User: The target is a PBP domain-containing protein from Bacteroidota, and the binder is a minibinder.
Target sequence: MNFRPHRFSACRKYLSVILLLSVGIIANAQETMITVISHTKGAPSEMKMAELRSVMKGERQRWSDGTKVHIALMKTTTPAGQSACQKVYNMSGDRVKRFWLELSFAGNADPPTFCNTAAELESFVLQNPGAIGITDNFSGNDGIKITEIDGQKSF
Starting binder: SSEEEKAEELYEMLEIGLEILSESIKKSKDKENIKKGAKNFFKMLYAYSDEDTKEVLEYALDQFLSFLKKNGVDLTKEDLEEMVKQQ

Backbone model:
């Protein structure tokens, strides 16, 4: 079975020109405020953005208390997921997916859990010591804390 | 947000993963390292999947195992399922 999608390199150039001229407003460029939440065990209550980026790229395997890091992300097609890709990864959603596929294949880190809803992400964080996630909707839970990033609860 | 959109994403990730695997096989004769990487790739697909994409994940498993077998890397369905249970 051939699993290669067709690559349409030549026929697309004229379509791209037309779209540029028409100023298509297809993408909803929405700046969604995001909040980093974490299980009460493992992650600190605050960190710098550089630290967050290192953690979210899988460069840190364990918290200082020895608890394993568990990453939760909203899927890259959601507003919160797109905001995390831009603000934390400095990548498009497609680039983040490829980044994690390559990193996981190499065995350098466990992949994140990708969630369809903020409720799913919150549930994952609550159930897993060492979990850290990025969400656009958090109303509070005793088992979960906000990890402030550069002194901000949302960004 | 639809089941079709979720499935399309998973198929795209499967395609990318098979490209990565194919490149790794070309560069290395270390079959055990290839198997480890293949396990980690499937773990990523599983982590991205949900109940709505269960059929796509099963298809990806079959394609993955078939590809590995054709390239002389013997990995069983049982091996991959065991990895998913270990969280």
């Amino acid at each position: 079975m051939n699993f290669r999608p067709h690559r349409f390199s030549a026929c697309r150039k004229y379509l791209s020109v037309i779209l540029l001229l028409s100023v298509g407003i297809i993408a909803n460029a929405q700046e969604t405020m995001i909040t980093v939440i974490s299980h009460t065990k493992g992650a600190p209550s605050e960190m710098k953005m550089a630290e967050l980026r290192s953690v979210m790229k899988g460069e840190r395997q364990r918290w200082s208390d020895g608890t394993k890091v568990h990453i939760a992300l909203m899927k890259t097609t959601t507003p919160a997921g797109q905001s995390a890709c831009q603000k934390v990864y400095n990548m498009s959603g497609d680039r983040v997916k490829r980044f994690w596929l390559e990193l996981s294949f190499a065995g350098n880190a466990d992949p994140p859990t990708f969630c369809n809803t903020a409720a799913e992400l919150e549930s994952f964080v609550l159930q897993n010591p060492g979990a850290i996630g990025i969400t656009d909707n958090f109303s509070g839970n005793d088992g979960i804390k906000i990890t402030e990033i550069d002194g901000q609860k949302s960004f | 947000s639809s089941e079709e959109e979720k499935a399309e994403e998973l198929y795209e990730m499967l395609e990318i993963g098979l490209e990565i695997l194919s490149e790794s096989i070309k560069k290395s004769k270390d079959k055990e390292n290839i198997k480890k990487g293949a396990k980690n790739f499937f773990k990523m697909l599983y982590a991205y999947s949900d109940e709505d994409t269960k059929e796509v994940l099963e298809y990806a498993l079959d394609q993955f195992l078939s590809f590995l077998k054709k390239n002389g890397v013997d990995l069983t369905k049982e091996d991959l399922e065991e990895m998913v249970k270990q969280q």
Everything here, structures and outcomes alike, is computed, not measured: the effect of each change is inferred from how a structure prediction model scores the interface. First, N40→G in helix 2. Does it make this binder stickier to the target?

Advisor: Yes, stickier, by prediction, so G40 is carried forward. N40 packs on the target's S104 and its side chain hydrogen-bonds to that residue's backbone. G40 gives up the bond and only grazes S104 and F105. Nearby, however, the binder's A47 now packs on P111, and Y48 gains a hydrogen bond to the backbone of T76. A likely reason is size: with no side chain at 40, the helix may fit more comfortably here.

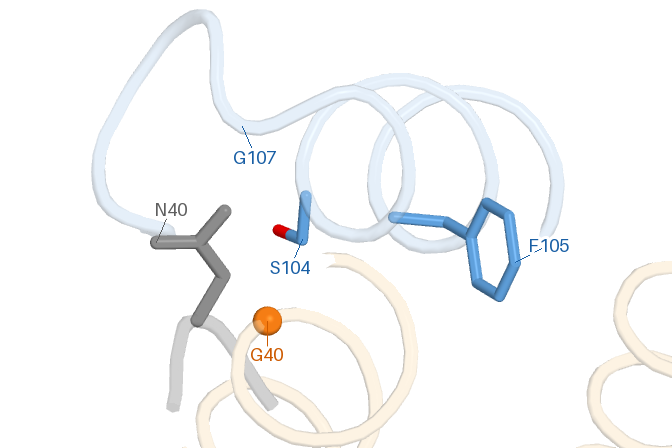
Close-up of N40→G near the target's S104, F105 and G107, with the old side chain in gray, the new one in orange and the target's residues in blue. Throughout, dashed lines are the polar contacts of just the one model drawn; the text goes by what most predictions agree on, which may be fewer bonds.

User: Next, Y48→W, further along helix 2. Is complex formation with the target favoured or disfavoured?

Advisor: Strongly disfavoured, the model predicts, so Y48 stays. Y48 packs on the target's K75, K97 and F114, and its side chain hydrogen-bonds to T76. W48 still packs on K97 and F114, and the backbone bond to K75 survives, but the hydrogen bonds to T76 become mere packing. Tryptophan is bulkier and lacks tyrosine's hydroxyl, which probably matters beside a polar threonine.

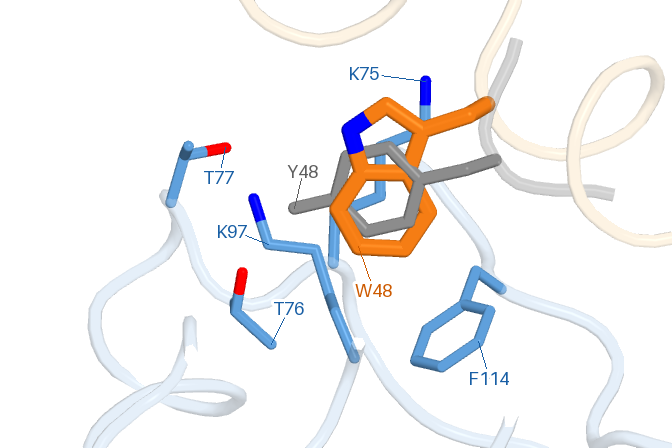
Close-up of Y48→W beside the target's K75, T76, T77, K97 and F114.

User: Now the same swap in helix 3, Y59→W. Is it tolerated without loss of affinity?

Advisor: Yes, tolerated, with predicted affinity about unchanged. As there is no gain, the best design so far keeps Y59. That tyrosine only brushes the target's P5, and W59 has no lasting contact at all. E15 in helix 1 also loses its salt bridge with R4. The likely reading is that position 59 lies too far out to contribute much.

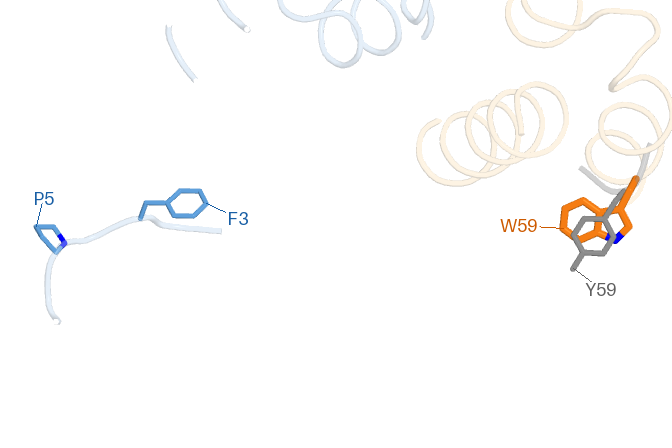
Close-up of Y59→W near the target's F3 and P5.

User: Suppose three mutations were present together: M13→V in helix 1, with K36→T and K43→I in helix 2. Would this binder become a poorer binder of the target?

Advisor: Yes, a much poorer one, according to the prediction, and none of the three is kept. K43 forms a salt bridge with the target's D110 and packs on P111; I43 keeps only the packing. V13 merely skims K97 and L101, where M13 packs on both, while T36 gains packing on G107. The binder also shifts on the target. Losing the charge that pairs with D110 is a plausible cause, but this design alone can't separate the three.

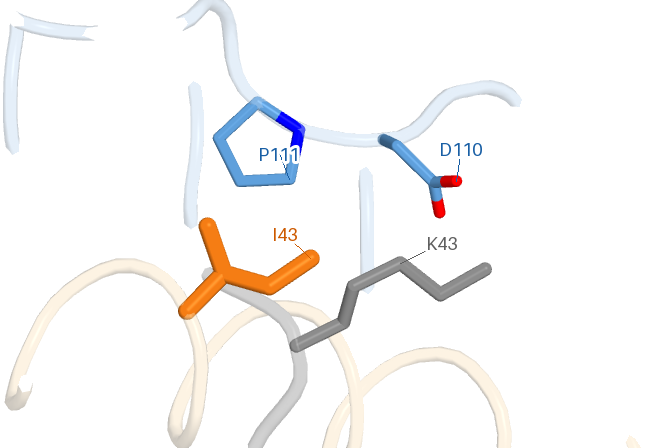
Close-up of K43→I, one of the three mutations, near the target's D110 and P111.

User: Then take K43→I by itself. True or false: this variant binds the target less tightly than the best design so far does.

Advisor: True; it is predicted to bind far less tightly, so K43 remains. This mutation is therefore damaging without the other two. I43 still packs on P111 but can't pair with D110. The binder shifts, and K39 picks up a salt bridge with D110 instead, which evidently doesn't make up for the change. M13 loses its packing on L101 as well. The inference is that a positive charge belongs at 43 itself, facing the acidic D110.

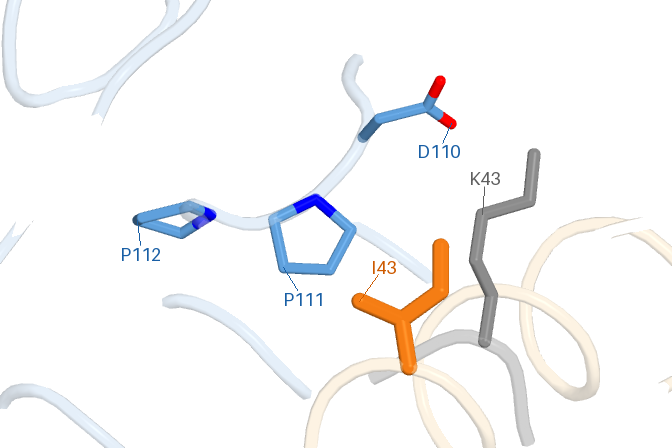
Close-up of K43→I alone, with the target's D110, P111 and P112.

User: M44 is the next residue along. Does M44→W make this binder stickier to the target?

Advisor: No, far less sticky by prediction, and M44 stays. M44 sits among the target's W100, L101, P111 and F114, packing on all four. With W44 the model can't settle on a reliable placement, so there are no new contacts to interpret. Tryptophan may simply be too large for a spot that a slim, flexible methionine fills.

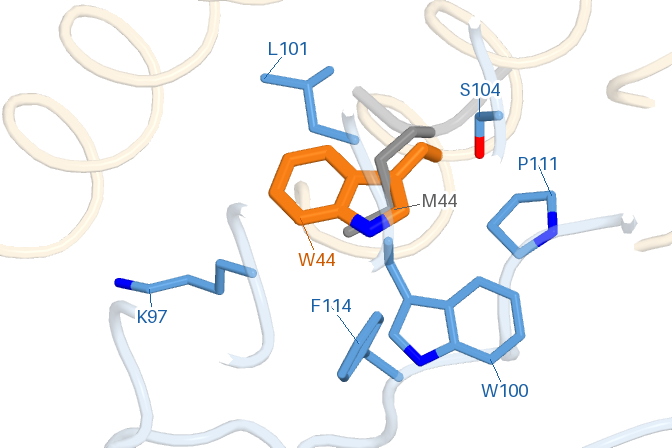
Close-up of M44→W among the target's K97, W100, L101, S104, P111 and F114.

User: Another set of three: L18→I in helix 1, with K43→E and A47→V in helix 2. Is complex formation favoured or disfavoured?

Advisor: Heavily disfavoured in the prediction, and the best design so far is unchanged. E43 still packs on P111 but places a negative charge close to the target's D110, which is also negative. I18 loses L18's contact with F3, and V47 packs on T113 where A47 packs on P111. Repulsion at 43 is the readiest explanation and agrees with the K43→I result, though the three aren't tested separately here.

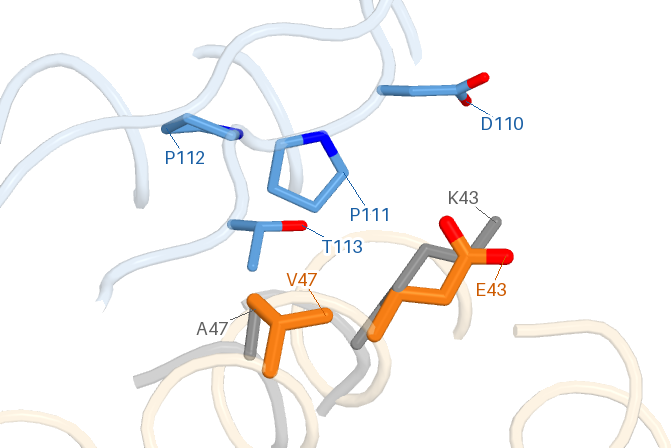
Close-up of K43→E and A47→V near the target's D110, P111, P112 and T113.

User: What about E15→S and I16→L in helix 1 together with F67→Q in helix 3? Is that tolerated without loss of affinity?

Advisor: Yes, tolerated, with computed affinity roughly level; the set isn't adopted. S15 loses E15's salt bridge with the target's R4, and Q67 loses F67's packing on M1. L16 packs on R98 and L101 just as I16 does, as expected from two greasy side chains of equal size. The binder shifts too, and K43 trades its salt bridge with D110 for a hydrogen bond to the backbone of P111. The contacts don't show why all this balances out.

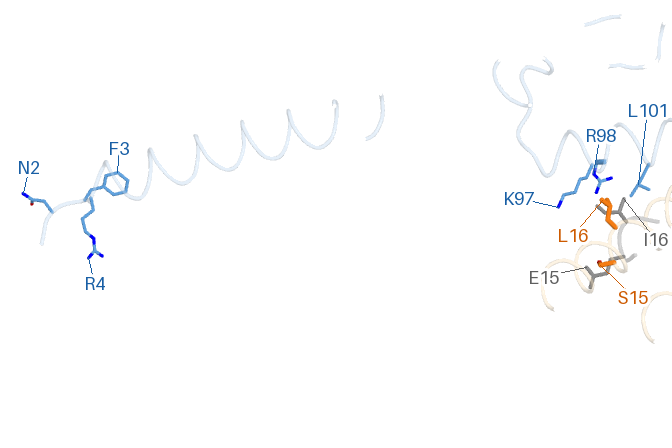
Close-up of E15→S and I16→L with the target's N2, F3, R4, K97, R98 and L101.

User: Suppose K6→S in helix 1, M44→I in helix 2 and S49→E in the following loop were present. Would this binder become a poorer binder?

Advisor: Yes, a much poorer one, the model predicts, and all three are dropped. No reliable placement emerges for any of the new residues. Beforehand, K6 lies near the target's K75, a like charge, and S49 hardly meets K75, whereas M44 is packed among W100, L101, P111 and F114. That makes M44→I the natural suspect, since isoleucine is shorter and stiffer than methionine, but the blame can't be assigned from this set.

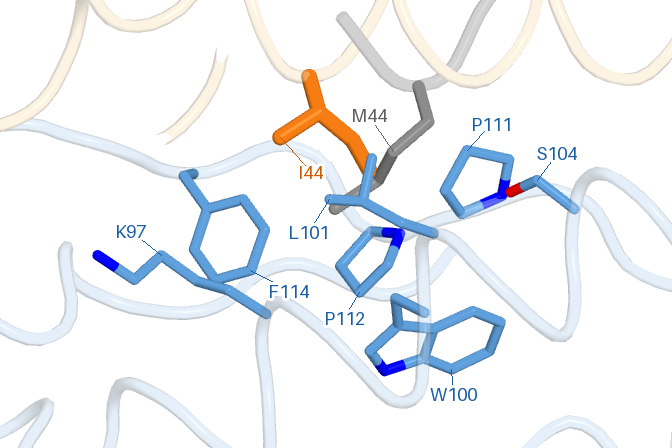
Close-up of M44→I with the target's K97, W100, L101, S104, P111, P112 and F114.

User: Back to position 48, this time with a small polar residue: Y48→N. True or false: it binds less tightly than the best design so far.

Advisor: True, less tightly by prediction, so Y48 stays again. N48 hydrogen-bonds to the backbone of the target's P112 and F114 and still packs on F114. But the contacts with K75, T76 and K97 disappear, the binder shifts, and D50 loses its salt bridge with K75. Asparagine has polarity but no ring to cover this patch, which may be why the new hydrogen bonds aren't enough.

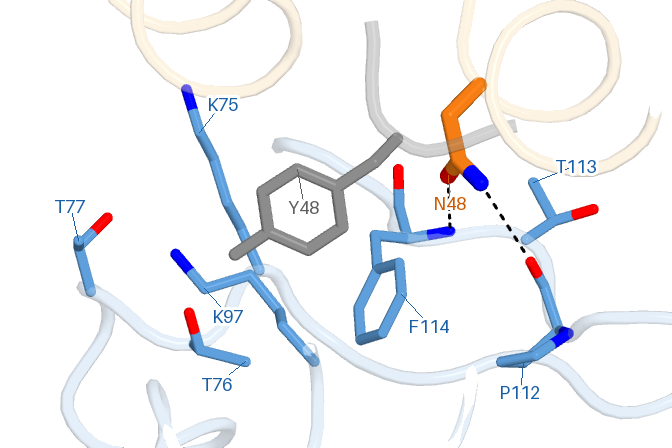
Close-up of Y48→N with the target's K75, T76, T77, K97, P112, T113 and F114.

User: Next, S24→A in helix 1, I34→L in helix 2 and L68→M in helix 3. Does this set make the binder stickier?

Advisor: Yes, stickier, by prediction, and all three are carried forward. Only position 24 touches the target: S24 and A24 both pack on F105. Positions 34 and 68 have no steady contact before or after. Alanine is less polar than serine, which may suit the aromatic F105, but the contacts don't settle which mutation deserves the credit.

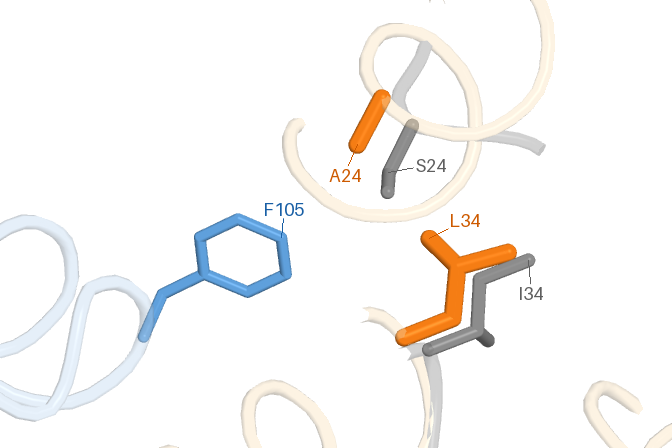
Close-up of S24→A and I34→L, with the target's F105.

User: With those in place, consider S1→Q at the very start of the chain. Is complex formation favoured or disfavoured?

Advisor: Neither; predicted formation is essentially unaffected, and S1 is retained. S1 has no steady contact, while Q1 hydrogen-bonds to the target's T77. One added bond from a loose chain end may be worth little, because the end must be held still to make it.

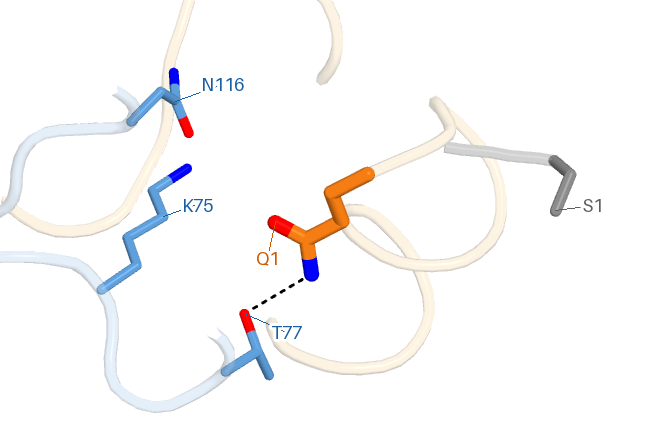
Close-up of S1→Q near the target's K75, T77 and N116, with the old binder laid onto the new pose.

User: F41→A in helix 2 removes a large aromatic side chain. Is it tolerated without loss of affinity?

Advisor: Yes, and the predicted affinity even improves, so A41 joins the best design so far. F41 packs on the target's L101 and F105; A41 only skims them and S104. In exchange, I20 in helix 1 and L45 in helix 2 now pack on L101. The small alanine probably makes room for these neighbours to reach the same greasy surface.

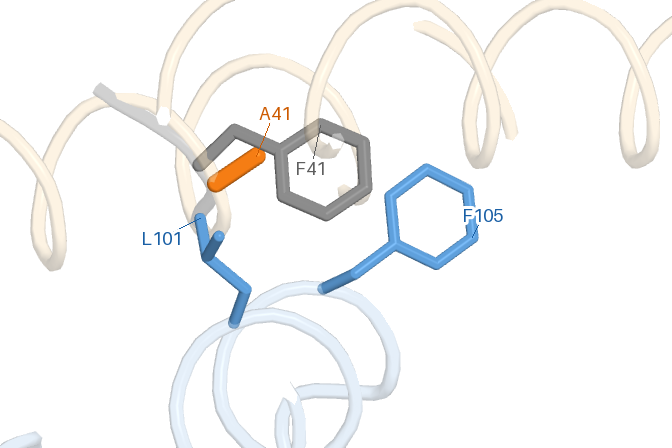
Close-up of F41→A near the target's L101 and F105, with the old binder laid onto the new pose.

User: Return to position 40 and try G40→D. Would this binder become a poorer binder?

Advisor: Yes, a far poorer one in the model's view, and G40 stays. G40 just grazes the target's S104 and F105, and D40 can't be placed with confidence. Aspartate brings back a side chain and adds a charge. Since trimming N40 to glycine is predicted to help, bulk here seems unwelcome, and charge perhaps more so.

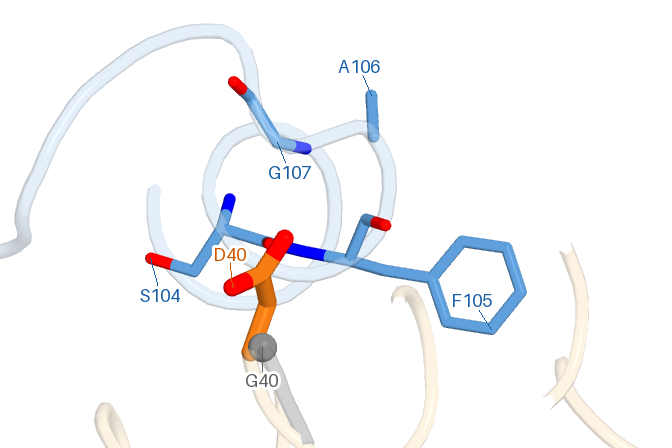
Close-up of G40→D near the target's S104, F105, A106 and G107, with the variant laid onto the earlier design's pose.

User: Now S1→Q again, joined by E12→T and I20→V in helix 1. True or false: this variant binds the target less tightly than the best design so far does.

Advisor: True; it is predicted to bind much less tightly, and nothing is carried forward. Q1 again reaches T77. T12 removes a negative charge lying near the target's D94, which ought to help if anything. V20 keeps its packing on F105 but loses I20's contacts with L101 and E102. Valine is shorter than isoleucine, so I20→V is the likelier culprit, though it isn't tested alone.

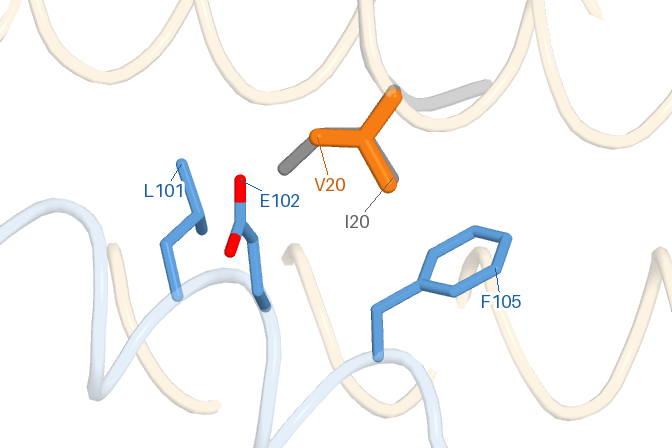
Close-up of I20→V near the target's L101, E102 and F105.

User: And M13→L, also in helix 1: does it make the binder stickier?

Advisor: No, about equally sticky by prediction, so M13 is kept. M13 packs on the target's K97 and L101; L13 holds on to K97 only, and L45 loses its packing on L101. Leucine is similar in size and greasiness, which may explain why so little changes overall.

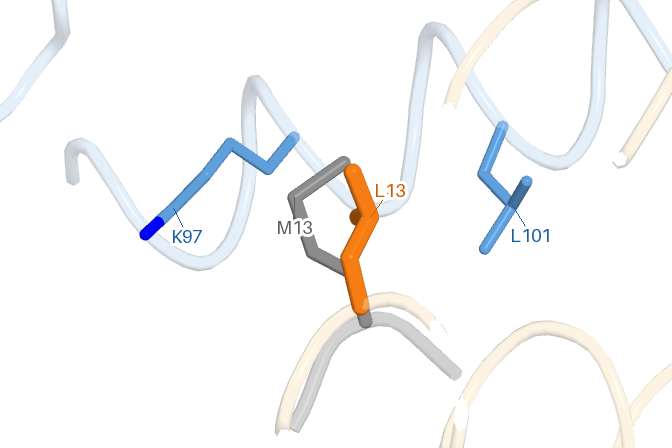
Close-up of M13→L near the target's K97 and L101.

User: Then K36→Q in helix 2. Is it tolerated without loss of affinity?

Advisor: Yes, tolerated, with predicted affinity about the same, and K36 remains. K36 only just reaches the target's F105, and Q36 has no steady contact. With so little at stake in contacts, a neutral result is unsurprising.

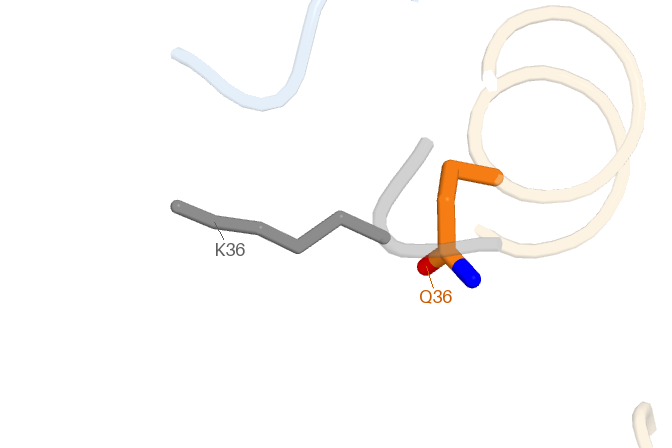
Close-up of K36→Q, where no target residue is close enough to be drawn.

User: Which design comes out best overall, and what does this target want from a binder?

Advisor: The best is the one carrying N40→G, S24→A, I34→L, L68→M and F41→A, predicted to bind far better than the starting binder.
Final binder: SSEEEKAEELYEMLEIGLEILSEAIKKSKDKENLKKGAKGAFKMLYAYSDEDTKEVLEYALDQFLSFMKKNGVDLTKEDLEEMVKQQ

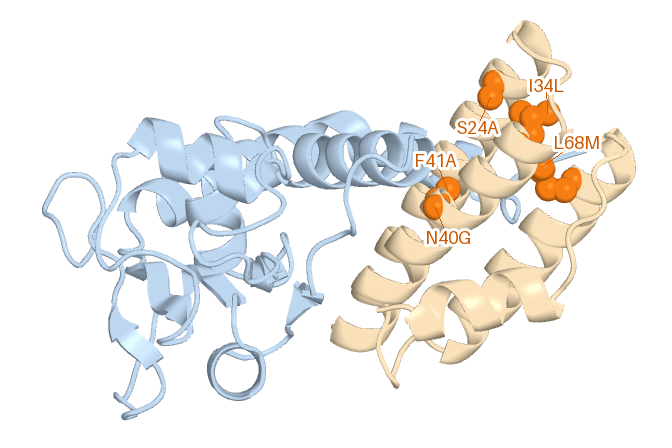
The whole final complex, with the target in pale blue, the binder in pale orange and the side chains that differ from the start as orange spheres.

The predictions favor a greasy core flanked by matched charges. In helix 1, I16, I20, L21 and A24 cover the target's R98, L101 and F105. Leucine looks acceptable at 13, and at 16 within a set; shortening I20 is suspect but unproven. In helix 2, M44 fills the pocket formed by W100, L101, P111 and F114: tryptophan is predicted to fail there, and isoleucine did so only in company.

Position 48 wants tyrosine, both ring and hydroxyl, against K75, T76, K97 and F114; neither tryptophan nor asparagine replaces it. Position 43 wants lysine near D110. A greasy residue there is predicted to cost a great deal, and a negative one probably does too, although the set containing E15→S held level without that salt bridge. E9 and E19 pair with K97 and R98, and D50 with K75, but these three were never varied.

Where helix 2 passes S104 and F105, small is better: glycine at 40 and alanine at 41. Avoid bulk or negative charge at 40, and don't expect much from the edges, such as positions 1, 36 and 59, where changes made alone leave the prediction about where it was.